Shaping a minibinder against a Streptomyces GyrI-like protein

This site asks a binder to handle several kinds of chemistry at once. The target, a GyrI-like small molecule binding domain-containing protein from Streptomyces, presents a partly hydrophobic helix that runs into a loop, with acidic side chains close by. Covering such a surface displaces water from greasy and polar groups alike.

Target sequence: MVRAQPLLVLSLRNPGGADTWRDTWRSLTALVFSCGLATRETRALEVHYDAGTTRRFDACLSIPSSRLAAEVTADDLAQVPGARMETVMGHGPFLHHRPTAGQDGRPAPAAPLPPAAAPHPTSLVPAWPRYHVYACSPALAGETPVITDTYITLTASAPARP

Starting minibinder, 86 residues: MKLREAYPKVTVEEVEEALEELEEVPEEAKEEYIRRFKRRQERRRRRREELGEEEYGAIGREFYEYIEEMEKRLLLRVIRKYLSRR

The two are predicted to dock like this:
């Protein structure tokens, strides 16, 4: 169970439907490259707002330098319609997980995920939004993008007591 | 020689020459686009130094069509600003 610092991103909504995610990620990646905003610390992630059947999410590429972010203009963003600068992950707490399946080094169970029924200091339940962090922009990942981290929002359950 | 092969290494001089062929475009719009192009080029140059020439160049070649379209949209937005009497 963790908290996270806010992360400044350029984001672009994937509209959903059969195969839109690749064009969404390619447009966003090209925007960040064209504007000269990509660094070695640039992180790629998706923000999911519900379990949705349409694959609607926000694609995000981070801008790790506030100086670089200050150089972005409205005209820069207009190069890709719908692109926005915003802050994500500045809330919490989260369940944090590193899905390193198939590696014999066993995922370090840095924080065992308790069952929802397990005793807690507070009654926290999984909620939205949820974040998938990628090793790199899915537009650059060849055949299959690799998720390196997930973050699941935790929120208080309503007390049942009248 | 294709413009694709030169982009994003297109020089300010090459852009100035291309803009000279646009006689209907106000000079102020050409100057503003060039100023914005210079700023973007400097940012890209700094990132190229940080990330390395091979990696940065490969990204530019991979996404050339998207980048070209984005520059066209920016140029048109600048032109409309100076041709419009809205």
């Amino acid at each position: 169970m963790v908290r996270a610092q806010p992360l400044l991103v350029l984001s672009l909504r994937n509209p959903g439907g059969a195969d839109t995610w690749r064009d969404t990620w390619r447009s966003l990646t090209a925007l960040v490259f064209s504007c000269g905003l990509a660094t070695r610390e640039t992180r790629a992630l998706e923000v999911h707002y519900d379990a949705g059947t349409t694959r609607r999410f926000d694609a995000c590429l981070s801008i790790p330098s506030s100086r670089l972010a200050a150089e972005v203009t409205a005209d820069d963003l207009a190069q890709v319609p719908g692109a926005r600068m915003e802050t994500v992950m500045g809330h919490g707490p989260f369940l944090h997980h590193r899905p390193t399946a198939g590696q014999d080094g066993r995922p370090a169970p840095a924080a065992p995920l308790p069952p929802a029924a397990a005793p807690h200091p507070t009654s926290l339940v999984p909620a939205w939004p949820r974040y998938h962090v990628y090793a790199c922009s899915p537009a650059l990942a060849g055949e299959t993008p690799v998720i390196t981290d997930t973050y699941i929002t935790l929120t208080a359950s309503a007390p049942a007591r009248p | 020689m294709k413009l694709r092969e030169a982009y994003p290494k297109v020089t300010v001089e090459e852009v100035e020459e291309a803009l000279e062929e646009l006689e209907e475009v106000p000079e102020e719009a050409k100057e503003e686009y060039i100023r914005r192009f210079k700023r973007r080029q400097e940012r890209r140059r700094r990132r190229r130094e940080e990330l390395g020439e091979e990696e940065y160049g490969a990204i530019g070649r991979e996404f050339y069509e998207y980048i070209e379209e984005m520059e066209k949209r920016l140029l048109l937005r600048v032109i409309r600003k100076y041709l419009s009497r809205r």

All structures and binding effects here come from computation, not measurement. Each round makes one or two swaps in the best binder so far, which I call the template.

Our model suggests that the first swap, Phe63Asp, hinders recognition of the target. Phe63, in the binder's third helix, lies against target Arg26, Thr29, Ala30, Ala139 and Leu140. With aspartate there, no reliable bound arrangement emerges. A small, charged side chain is probably a poor cover for this largely nonpolar patch, and the template keeps its phenylalanine.

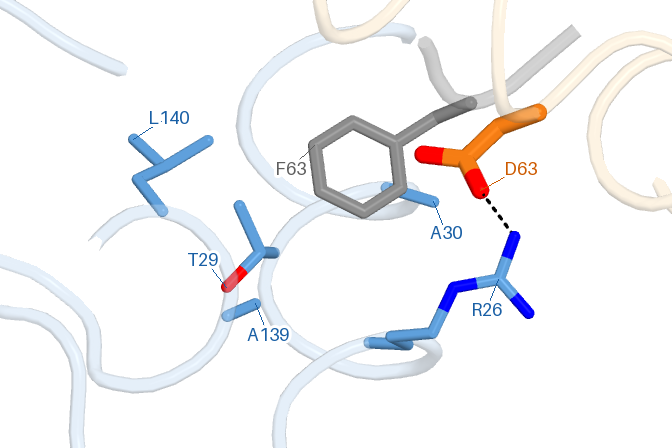
Phe63Asp beside target Arg26, Thr29, Ala30 and Leu140, with the old side chain gray, the new one orange and target residues blue. Throughout, dashed lines are the polar contacts of just the one model drawn; the text goes by what most predictions agree on, which may be fewer bonds.

Round two pairs Glu50Gln with Arg73Lys, and the predicted verdict is neutral for binding. Position 50, in the binder's second helix, only grazes the target loop with either residue. In the third helix, lysine gives up the arginine's hydrogen bond to the backbone of target Gln79, apparently at little cost. Neither swap is kept.

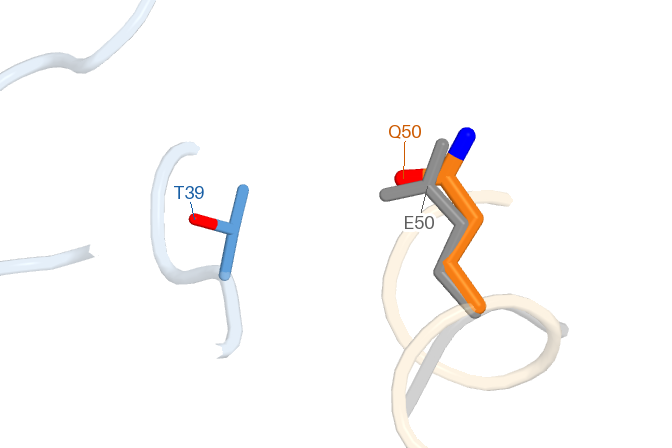
Glu50Gln beside target Thr39.

Following Arg43His, the binder is expected to bind more weakly. From the second helix, Arg43 hydrogen-bonds to the backbone of target Cys35, rests against Gly36 and Glu71, and forms a salt bridge with Asp76. Histidine is shorter and mostly uncharged, which may be why the model cannot place this variant with confidence. Arginine stays.

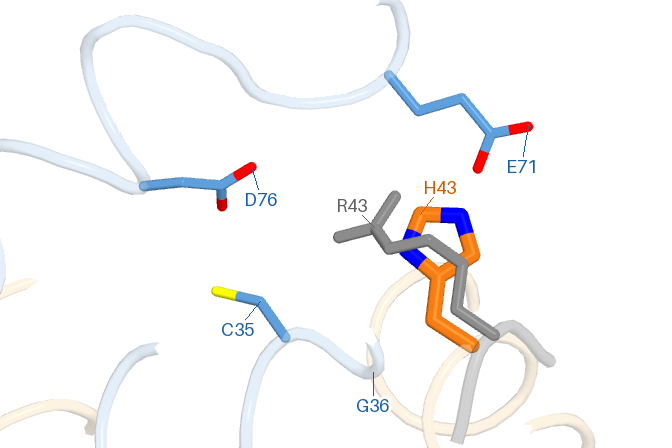
Arg43His with target Cys35, Gly36, Glu71 and Asp76.

Next the binder is altered by Arg47Gln, and its predicted grip tightens greatly. The arginine, also in the second helix, hydrogen-bonds to the backbone of target Gly36 and leans on Leu68. Glutamine instead bonds to the backbone of target Phe33, Leu37 and Ala38, where the helix turns into the loop. An amide can both donate and accept hydrogen bonds, whereas arginine's side chain only donates, so glutamine plausibly matches this exposed backbone better. This variant becomes the template.

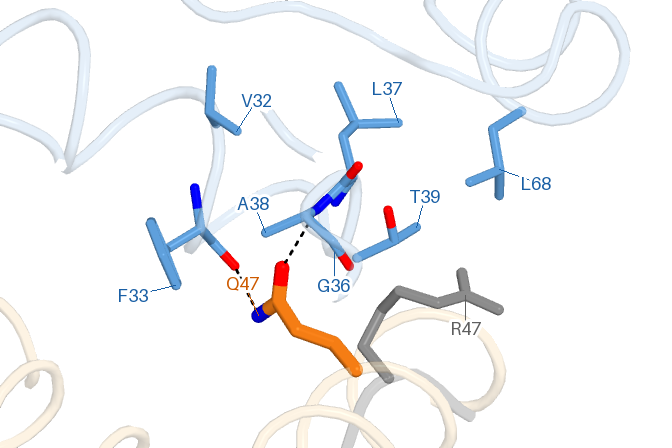
Arg47Gln with target Phe33, Gly36, Leu37, Ala38 and Leu68.

The combined Gln47Pro and Glu62Ile change is predicted to hurt binding badly, and is dropped. Proline still touches target Gly36 and Ala38, but makes none of the glutamine's hydrogen bonds and may also strain the helix. Binder position 62, in the third helix, hardly reaches the target before or after. Proline is the likelier culprit, though the swaps are not tested separately.

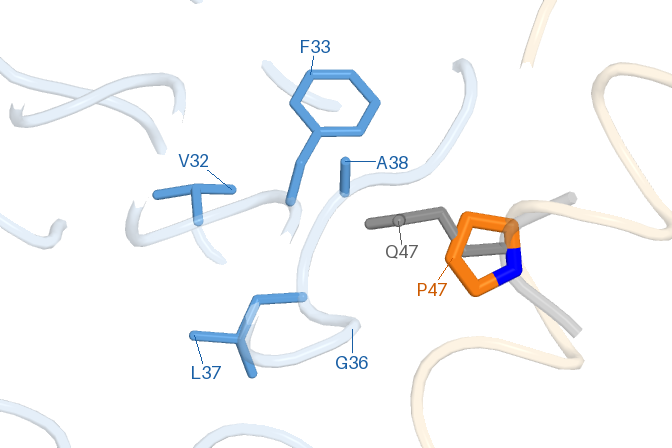
Gln47Pro with target Phe33, Gly36, Leu37 and Ala38.

Round six examines Gln47Arg with Phe63Leu, and the computed result is a loss relative to the template. Arginine returns to the backbone of target Gly36, abandoning the amide's network. Leucine keeps contact with target Arg26, Thr29 and Ala30 but loses Leu140. Undoing round four could explain the loss by itself, so this discarded pair says little about leucine.

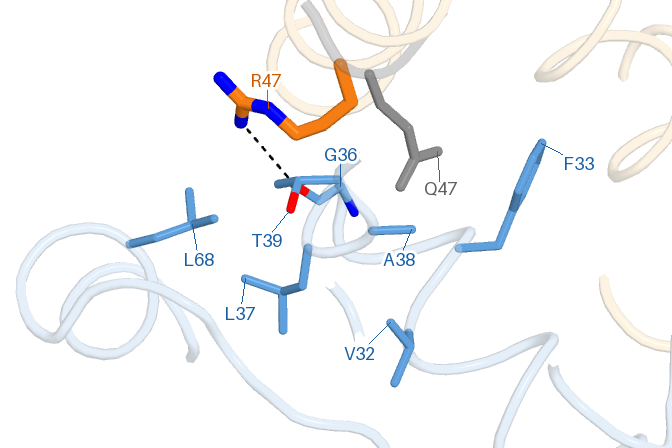
Gln47Arg with target Phe33, Gly36, Leu37 and Ala38.

Modelling suggests that Arg43Met with Arg44Lys hinders recognition, so the template stands. Methionine still touches target Glu71, but cannot keep the template's salt bridge to it or the hydrogen bond to Cys35. Next door, lysine rests on target Ser34 without the backbone hydrogen bond that binder Arg44 makes. Both swaps trade polar bonds for simple contact, and either could contribute.

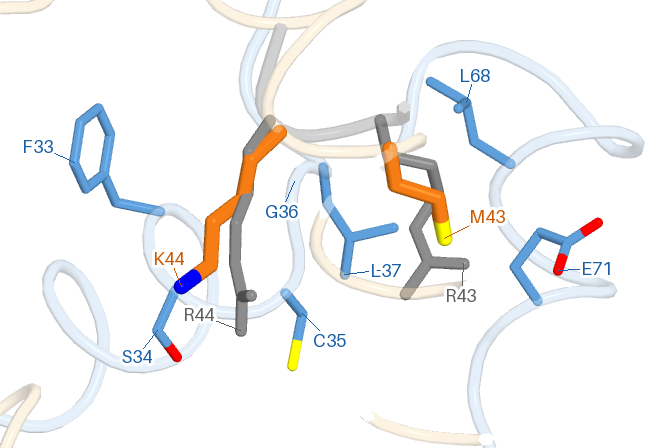
Arg43Met and Arg44Lys with target Ser34, Cys35, Gly36 and Glu71.

For Arg43Met with Phe63Asp, the computed verdict is destabilizing for binding. Methionine again lacks the arginine's polar bonds, while Asp63 exchanges the ring's broad contact for a salt bridge to target Arg26. The binder shifts, and its Arg39 and Arg40 pair with target Glu71 and Asp76, respectively. These new salt bridges apparently cannot repay what is lost, and neither swap is kept.

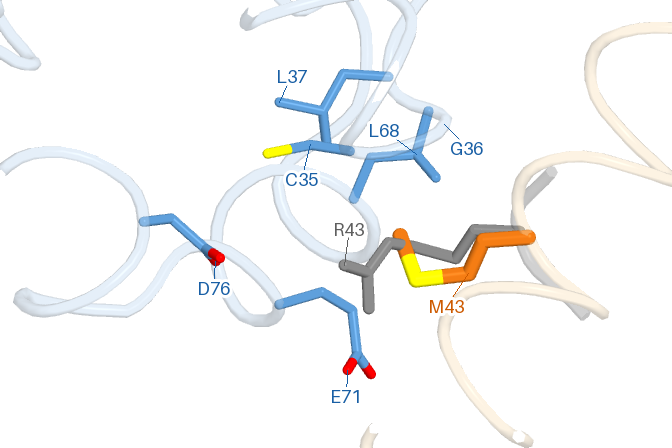
Arg43Met with target Cys35, Gly36, Glu71 and Asp76.

Following Arg44Gln and Glu50Arg, the binder is predicted to bind about as strongly as before. Gln44 hydrogen-bonds to the backbone of target Phe33 and Ser34, and Arg50 to that of target Gly36 and Ala38. Elsewhere, binder Arg73 loses its hydrogen bond to target Gln79, and binder Arg77 its salt bridge to target Asp75. Gains and losses may cancel, and the template is unchanged.

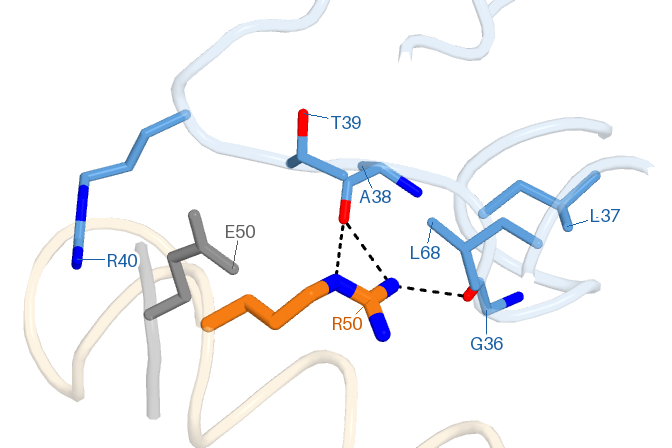
Glu50Arg with target Gly36, Ala38, Thr39, Arg40 and Leu68.

In round ten the binder takes Met70Asn, and its modelled grip loosens. From the third helix, methionine spans target Ser34, Cys35, Asp76 and Gln79, whereas asparagine reaches only Gln79. The gap seems to suit a long, flexible, nonpolar side chain, so methionine stays.

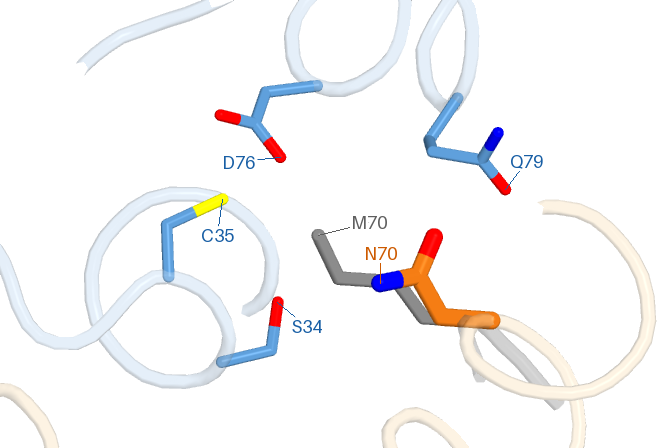
Met70Asn with target Ser34, Cys35, Asp76 and Gln79.

The joint Glu50Ala and Ile59Leu change is predicted to help binding, and both swaps enter the template. Alanine keeps contact with target Thr39 but gives up the glutamate's contacts with target Arg40. In the third helix, Leu59 touches target Phe33 and Leu140 just as isoleucine does, and binder Leu51 now also meets target Ala38. The fit may be subtly better, but the contacts neither explain the gain clearly nor assign it to one swap.

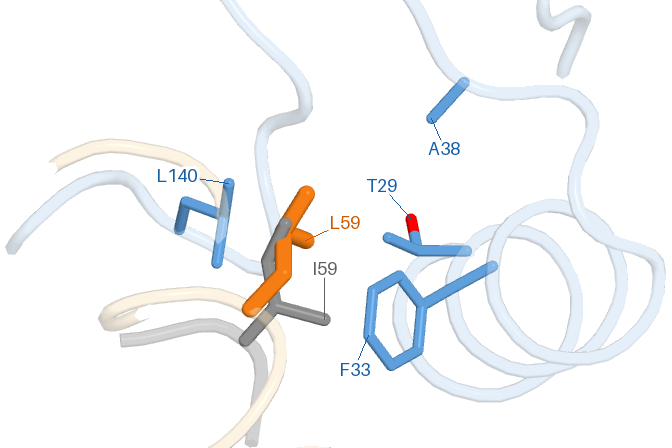
Ile59Leu with target Thr29, Phe33, Ala38 and Leu140.

When binding is examined for Phe63Leu with Arg77Tyr, the predicted result is a large loss relative to the template. Leucine picks up target Arg26 but loses Phe33, an aromatic partner for the ring in this template. Farther along the third helix, tyrosine replaces a salt bridge to target Asp75 with a hydrogen bond. Binder Ile67 and Met70 also lose touch with target Ser34. Both swaps may share the blame, and both are dropped.

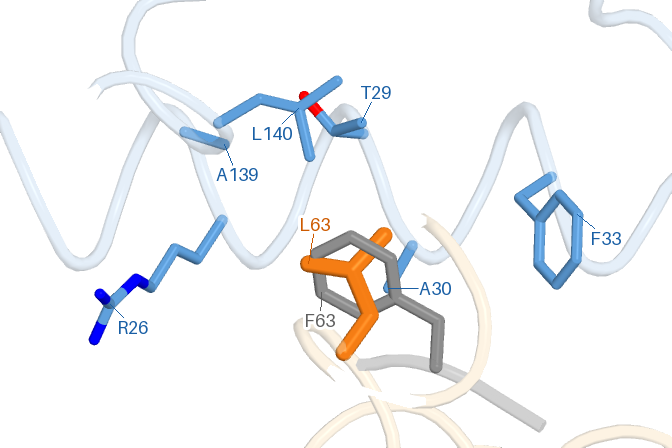
Phe63Leu with target Arg26, Thr29, Ala30 and Phe33.

Our model suggests that Ala50Glu with Arg77Tyr hinders recognition. Glu50 makes a hydrogen bond through its backbone to target Arg40 but lacks alanine's contact with Thr39, and tyrosine again forfeits the salt bridge to target Asp75. Losing that charge pair is a plausible cost, though the glutamate may matter too. The template stands.

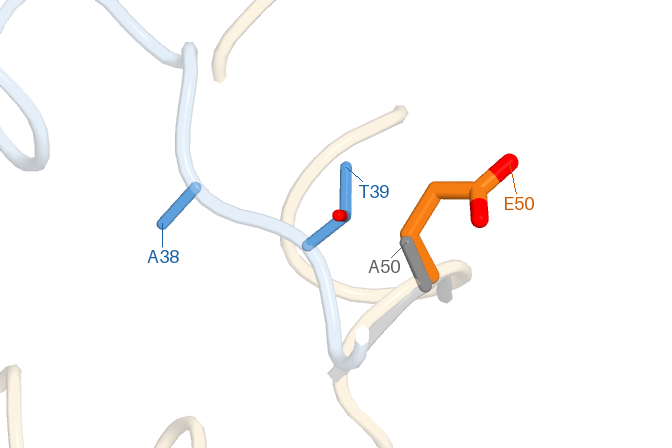
Ala50Glu with target Ala38 and Thr39.

Round fourteen tries Phe63Asp alone on the present template, and the predicted verdict is destabilizing. The ring's contacts with target Thr29, Ala30 and Phe33 vanish, and aspartate finds no lasting partner. As in round one, a carboxylate seems ill suited to this patch, and it is rejected.

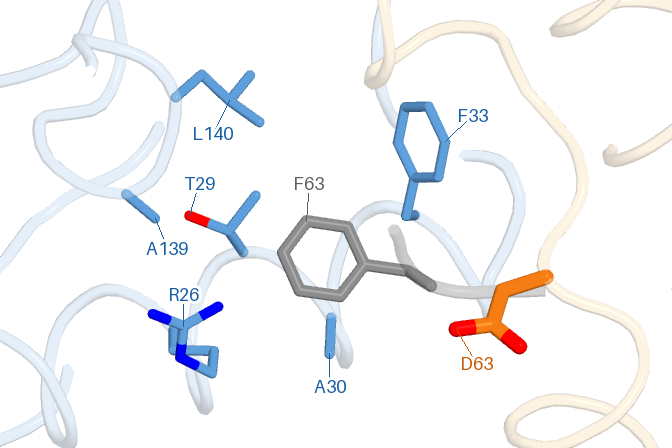
Phe63Asp with target Thr29, Ala30 and Phe33.

Following Ala50Glu and Phe63Leu, the binder is expected to bind far more weakly. Glutamate trades contact with target Thr39 for a salt bridge to target Arg67, and leucine again misses target Phe33. Binder Arg43 also loses its salt bridge to target Glu71, and binder Met70 its contacts with target Ser34 and Asp76. The pair appears to unsettle the wider interface and is not kept.

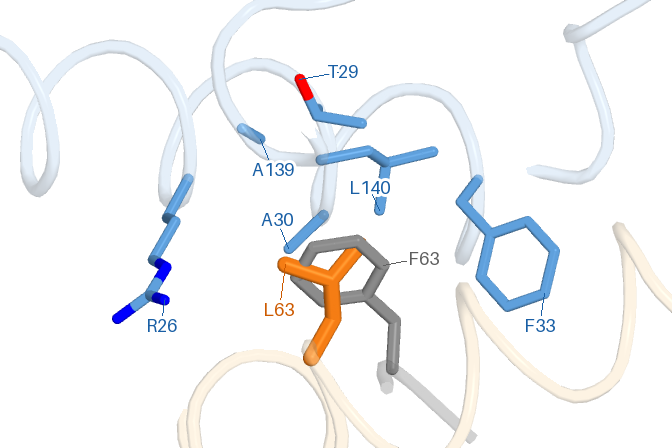
Phe63Leu with target Arg26, Thr29, Ala30, Phe33 and Leu140.

The best design overall is the template from round eleven, carrying Arg47Gln, Glu50Ala and Ile59Leu. It is predicted to bind far better than the start, with a confidently modelled interface.

Final sequence: MKLREAYPKVTVEEVEEALEELEEVPEEAKEEYIRRFKRRQERRRRQREALGEEEYGALGREFYEYIEEMEKRLLLRVIRKYLSRR

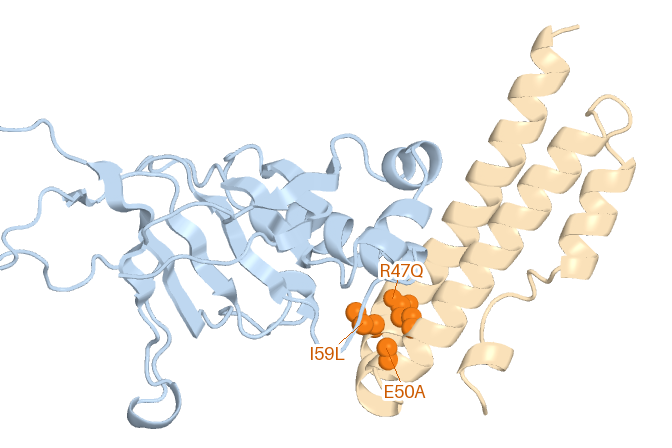
The whole final complex, with the target pale blue, the binder pale orange and the side chains that differ from the start as orange spheres.

For this target, the predictions most clearly favor glutamine at binder position 47, where its amide meets the backbone of target Phe33, Leu37 and Ala38. They also favor a long, positive side chain at 43, facing target Glu71 and Asp76, and nonpolar bulk from binder Phe63 and Met70. Binder Ala50 and Leu59 are favored as a pair, while support for Arg77 opposite target Asp75 comes only from combined swaps. Binder positions 44 and 73 look more tolerant.

The predictions argue directly against histidine at 43, aspartate at 63 and asparagine at 70. Methionine at 43, proline at 47, leucine at 63 and tyrosine at 77 also look worth avoiding, though each appears only alongside another swap. Overall, they favor a binder that satisfies the target's exposed backbone, covers its hydrophobic helix face and offers positive charge to its acidic edge.